Client: How can a binder suit a surface where leucines and a tryptophan lie among acidic and basic side chains? My target is a DNA methylase from Micrococcales, possibly a single domain.

Target sequence: MGDDPTDETEKTMANTTAEDLGLDPASGAADQLYGWFLASLLFGRPVQQSVAAATWRVLLKHGLTSPGRFADYDREGLRALLDEGHYARIDYVMTDELHAVMASVKREHGSVSELVKHATSRADLRATLLDWKGIGPKTTDIFLGEIPDRVIGSAVS

Starting 66-residue minibinder: SKLGAYLEFRFLMLLNKLKEALKARGLTFDMAEELAKRFEAYHAKGEYEKAIEVLREMEEAIRELQ

Backbone model:
């Protein structure tokens, strides 16, 4: 209860939380799940927290508010947005990851909300995420760590 | 603050929807830019009740354009 030193240590060593970005993916709202998914991809790479957060806002401001919208930008266009957020040293890698991942979400599920809510289990959702090139255990753990079991598969119950 | 961060996220999502609605009608983004300027000013000052009113104006504009 209250100020546990272990809690402070974990917060200091952990990536930015959904709450830090004004998100509540536990609500299950589609835009909350999407916003958190996009953030998780950016925070899953070895960049400063402030850079990932600023880049997240840049992408949203430029209309990248759903997986399908990533097709509106070619490789150099999307890279330029990452550069605006100072996501610079791995901008081509992240550009290609964003294009590939978001295309897969759109094609295979329609939306992040549908991906999460129609998953059969947390384990199956984790396996689906890890199968996408560019998504590793760190990104997957960041994403799933803010989503309670009650939201996962909620559309099939 | 938590409210401030939440309102900023809602703003970014609504701004995109408003721009798409304007684009679908062949209209300029002038209205979206003016609403964005007002939201950003109120948000920066912590005047969240007024920032919320701007978000409601954005929502109404979207409904009228659809």
């Amino acid at each position: 209860m209250g100020d546990d030193p272990t809690d402070e240590t974990e917060k200091t060593m952990a990536n930015t939380t959904a709450e830090d970005l004004g998100l509540d993916p536990a609500s299950g709202a589609a835009d909350q799940l999407y916003g958190w998914f996009l953030a998780s991809l950016l925070f899953g790479r070895p960049v400063q927290q402030s850079v990932a957060a600023a880049t997240w806002r840049v992408l949203l401001k430029h209309g990248l508010t759903s997986p399908g919208r990533f097709a509106d930008y070619d490789r150099e266009g999307l890279r330029a947005l990452l550069d605006e957020g100072h996501y610079a040293r791995i901008d081509y890698v992240m550009t290609d990851e964003l294009h590939a991942v978001m295309a897969s979400v759109k094609r295979e599920h329609g939306s992040v909300s549908e991906l999460v809510k129609h998953a059969t289990s947390r384990a199956d959702l984790r396996a689906t995420l890890l199968d996408w090139k560019g998504i590793g255990p760190k990104t997957t753990d960041i994403f799933l760590g803010e989503i309670p079991d009650r939201v996962i598969g909620s559309a099939v119950s | 603050s938590k409210l401030g961060a939440y309102l900023e996220f809602r703003f970014l999502m609504l701004l995109n929807k408003l721009k798409e609605a304007l684009k679908a009608r062949g209209l300029t983004f002038d209205m979206a830019e003016e609403l964005a300027k007002r939201f950003e000013a109120y948000h920066a000052k912590g005047e969240y009740e007024k920032a919320i009113e701007v978000l409601r104006e954005m929502e109404e504009a979207i409904r009228e354009l659809q």

Consultant: It must balance oily packing against the cost of burying charge. All structures and binding outcomes here are computed rather than measured. Each mutant is compared with the template, the best design so far.

Client: In binder helix 1, F9 nestles among target L23, D31, G35, W56 and L60, R10 has no steady partner, and E20 pairs with target R69. Is F9R+R10Y+E20W favourable for binding?

Consultant: No, it is predicted to be highly unfavourable, and no reliable pose emerges. Putting charge in a largely oily pocket may be responsible, but this mutant cannot separate the three changes.

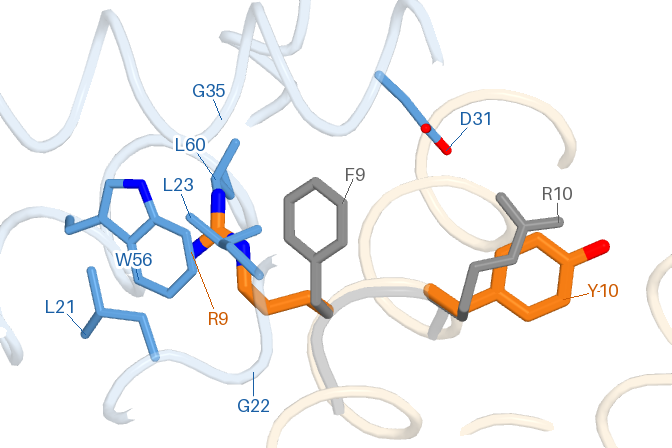
F9R and R10Y overlaid on the template's pose, with old side chains gray, new ones orange, and target residues including L23, W56 and L60 blue. The close-ups each come from a single predicted structure, whose polar contacts are dashed; only those that persist from model to model count as bonds in the text.

Client: Does F9K alone, replacing the ring in that pocket, compromise binding?

Consultant: Yes, predicted binding falls sharply, again without a dependable pose. Lysine probably loses the ring's packing and pays to shed water from its charge.

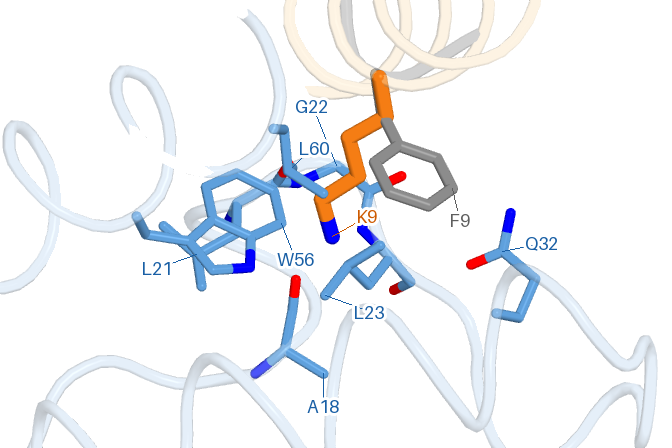
F9K overlaid on the template's pose, near target L23, W56 and L60.

Client: Binder E8 forms a salt bridge with target R57. If E8Q were the only difference, would binding remain the same?

Consultant: Yes, roughly, in the prediction, so E8 stays. Glutamine only grazes R57, suggesting that the bridge adds little.

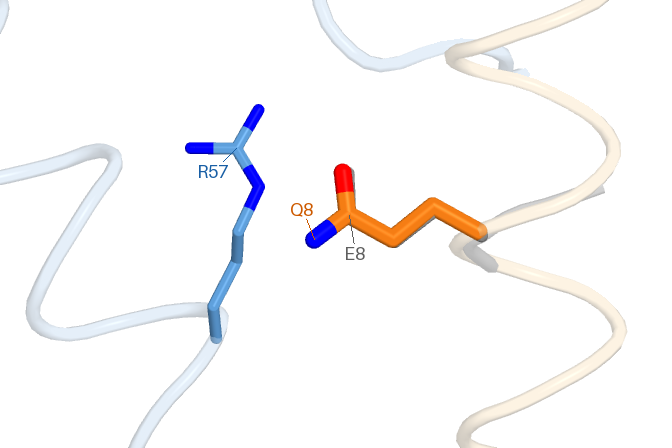
E8Q beside target R57.

Client: Binder A5 brushes target D20, L21 and G22. Would A5I hurt the grip?

Consultant: Yes, the modelled grip weakens. Isoleucine rests against target L21, and binder Y6 and F9 gain contact with target G22 and Q32, respectively, but binder E40 in helix 2 loses its salt bridge to target K61. The extra bulk may shift how the binder sits.

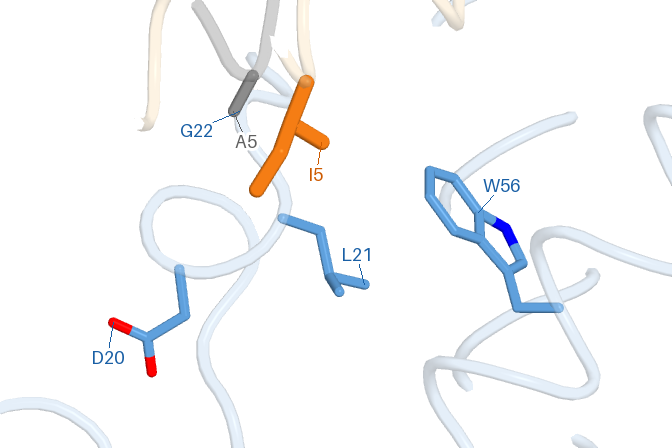
A5I near target D20, L21, G22 and W56.

Client: Binder M13 lies against target D31 and T65. Does M13G make it stick better?

Consultant: No, predicted binding is worse. Glycine makes no lasting contact, and binder N16 loses touch with target G63. Removing the side chain probably costs packing and may loosen helix 1.

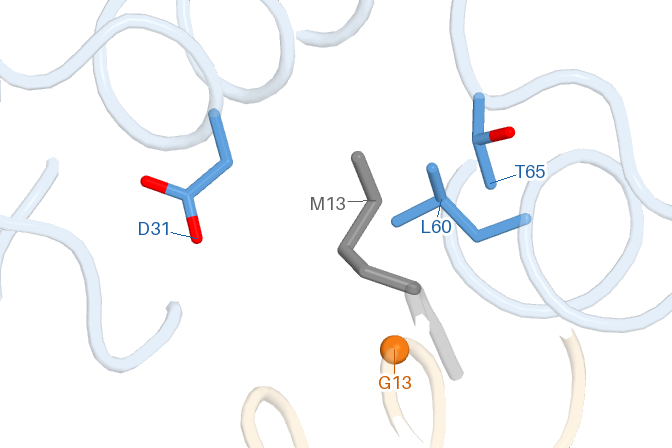
M13G near target D31, L60 and T65.

Client: Binder K2 pairs with target E19, F9 fills the pocket, and R10 lacks a partner. Is K2E+F9Q+R10K favourable?

Consultant: No, it is computed to be far worse, with no trustworthy pose. A polar residue at position 9 is the likely problem, given F9K, though E2 could also repel target E19.

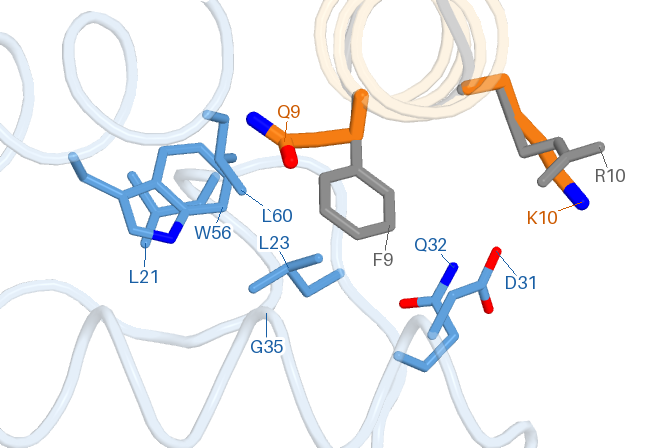
F9Q and R10K overlaid on the template's pose, near target L23, D31, W56 and L60.

Client: Binder K19, further along helix 1, has no consistent target contact. Does K19R compromise binding?

Consultant: No, it is a predicted improvement and joins the template. Arginine donates a hydrogen bond to the backbone of target K61, although binder N16 slips off target G63. Its longer reach and forked tip probably make that bond accessible.

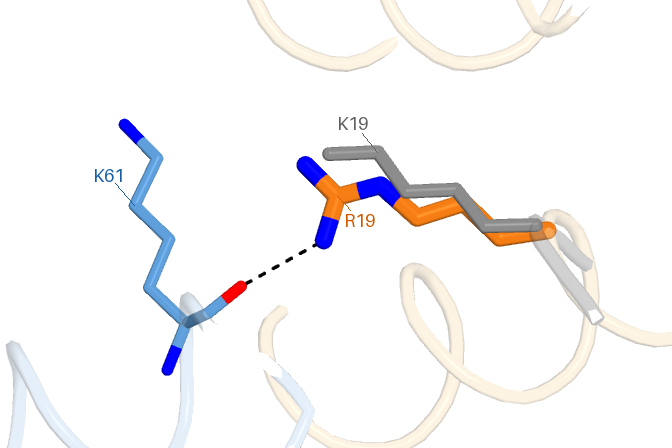
K19R beside target K61.

Client: Binder Y6 only skims G22 in a target loop. With Y6K as the sole difference, would binding remain the same?

Consultant: No, it is expected to increase, and Y6K is carried forward. Lysine settles against G22, and binder N16 regains target G63. A flexible chain may fit this loop better than a rigid ring, and nearby target acids may welcome its charge.

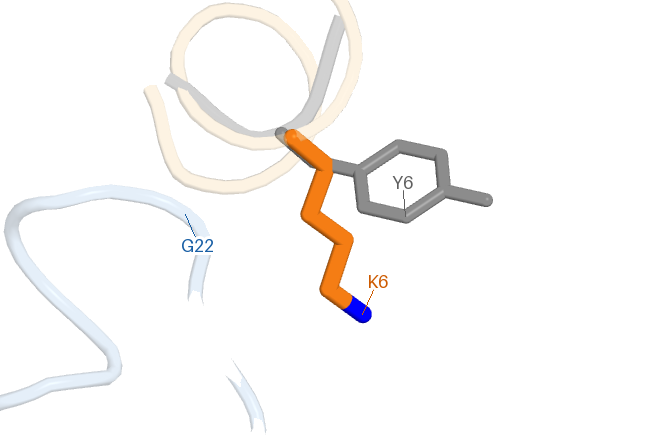
Y6K beside target G22.

Client: Would K2T, replacing the lysine bridged to target E19, hurt the grip?

Consultant: No, predicted binding holds steady, and the template keeps K2. Threonine hardly reaches E19, so this bridge seems dispensable.

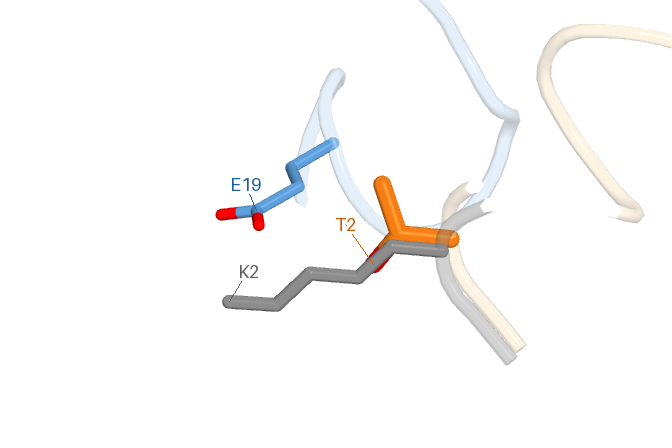
K2T beside target E19.

Client: Binder N16 now touches target G63 and T65 and hydrogen-bonds to the backbone of target L60 and G63. Binder F29, in a loop, and A36, in helix 2, have no regular partners. Does N16T+F29G+A36D stick better?

Consultant: No, modelled binding stays roughly where it is, so none is kept. T16 retains the packing without those hydrogen bonds, and G29 remains unengaged. Binder D36 pairs with target K61, and binder M13 picks up target D31. Gains and losses may cancel.

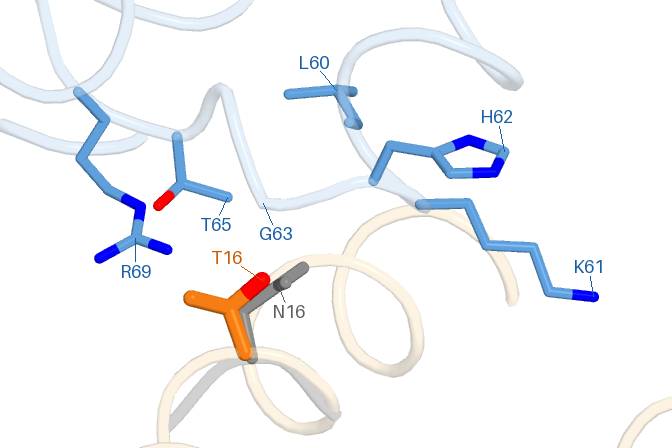
N16T near target L60, G63 and T65.

Client: Returning to the lysine paired with target E19, is K2R favourable?

Consultant: It is predicted to be neutral, so K2 stays. Arginine preserves both packing and salt bridge, apparently adding nothing.

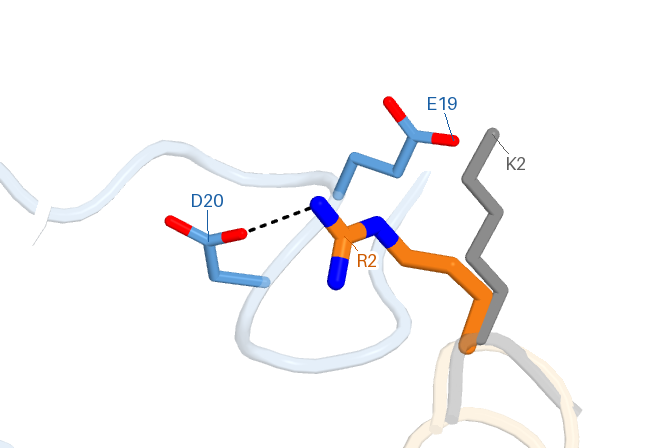
K2R near target E19 and D20.

Client: Binder N16 bonds to the target backbone, E20 pairs with target R69, and E49 in helix 3 has no steady contact. Does N16T+E20D+E49A compromise binding?

Consultant: No, predicted binding improves, and all three enter the template. T16 sits against target G63 and T65, binder D20 keeps the R69 bridge, and A49 stays unengaged. Binder E8 also gains packing against target R57. Compact side chains may seat the helix better, but the contacts do not clearly explain the gain, and no single change can take the credit.

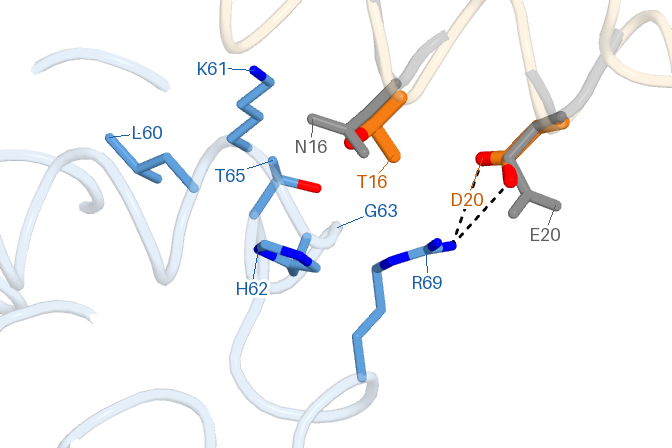
N16T and E20D near target G63, T65 and R69.

Client: Binder L15 just brushes target K61. If L15D were the only difference, would binding remain the same?

Consultant: No, it is expected to decrease. Aspartate finds no stable partner, binder A5 loses its packing against target L21, and binder E8 and L12 lose theirs against target R57. Aspartate, a poor helix former, may unsettle helix 1.

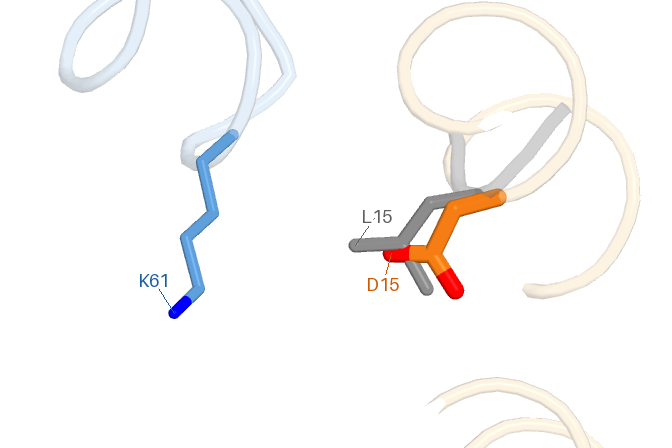
L15D beside target K61.

Client: Binder F9 still touches target L23, D31, G35, W56 and L60. Would F9I hurt the grip?

Consultant: Yes, the computed grip is much weaker. Isoleucine meets target G22, L23 and W56 but misses D31, G35 and L60. Oiliness alone seems insufficient, and the pocket probably needs the ring's size and flat shape.

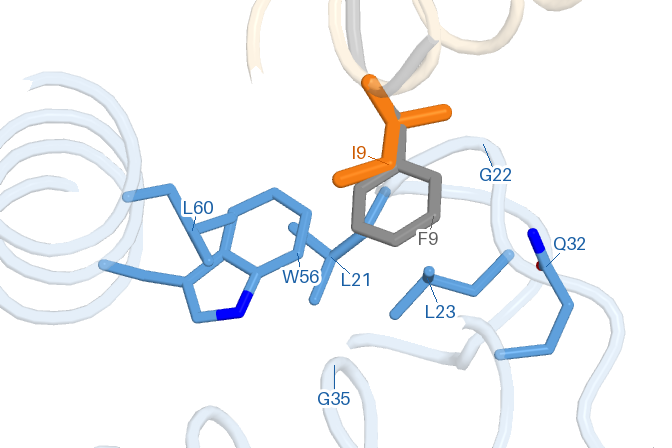
F9I near target G22, L23, G35, W56 and L60.

Client: Binder K2 pairs with target E19, L12 lies across target R57, L60 and K61, and M13 touches target T65. Does K2N+L12Q+M13F stick better?

Consultant: No, predicted binding is far worse. N2 touches E19 without a salt bridge, Q12 loses R57, and F13 meets target D31, Y34 and T65. Binder R10 gains a bridge to D31, but binder A5 and E8 let go of target L21 and R57. Polar glutamine or the bulky ring may displace the helix, though neither is tested alone.

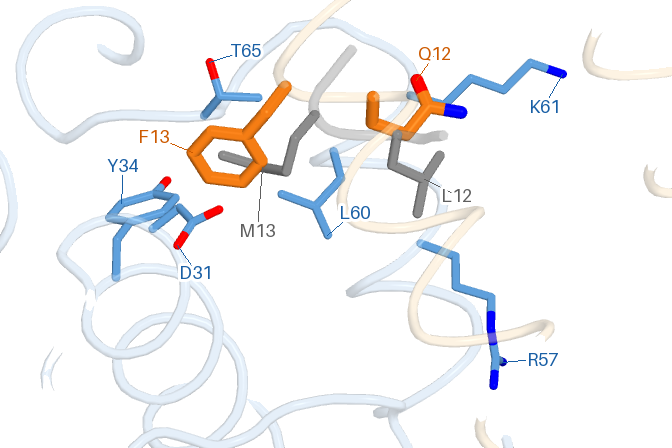
L12Q and M13F near target D31, Y34, R57, L60, K61 and T65.

Client: Is M13D, replacing the methionine against target T65, favourable?

Consultant: No, it is predicted to be unfavourable. Aspartate lands near target D31, and binder E8 loses its packing against target R57. Like charges probably repel, and as with glycine, methionine's packing is gone.

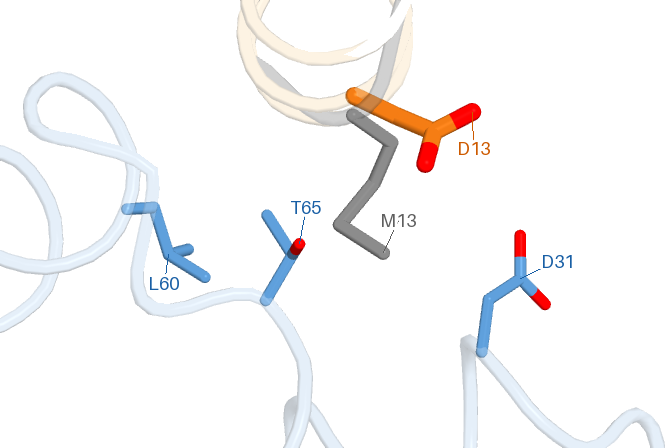
M13D near target D31, L60 and T65.

Client: Which design is best overall?

Consultant: The one carrying Y6K+N16T+K19R+E20D+E49A. Its interface is confidently modelled, and its predicted binding is far better than the starting design's.

Final sequence: SKLGAKLEFRFLMLLTKLRDALKARGLTFDMAEELAKRFEAYHAKGEYAKAIEVLREMEEAIRELQ

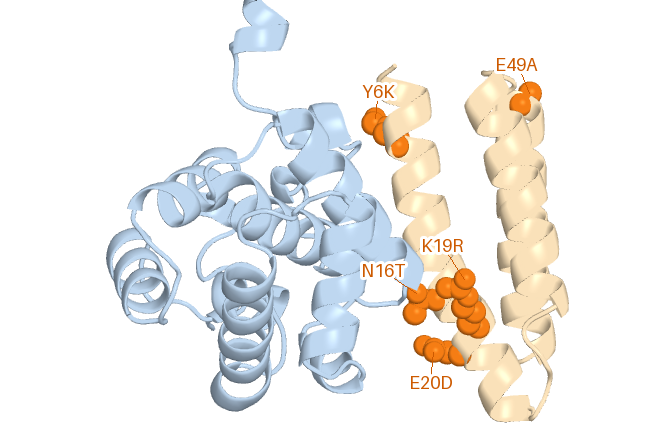
The final complex, with the target pale blue, the binder pale orange, and side chains that differ from the start as orange spheres.

Client: What does this target want from a binder?

Consultant: The predictions favour a helix with an oily centre: phenylalanine at 9 against target L23, W56 and L60, methionine at 13 against target T65 and, less certainly, leucine at 12. Around it they favour small alanine at 5, lysine at 6, leucine at 15, and arginine at 19 to reach the target backbone. Threonine at 16 and aspartate at 20, facing target R69, are supported only as a set with alanine at 49.

Binder E40 pairs with target K61 but is untested, while the salt bridges from binder positions 2 and 8 each appear optional. Avoid charged, polar or smaller branched side chains at 9, bulk at 5, glycine at 13, and aspartate at 13 or 15.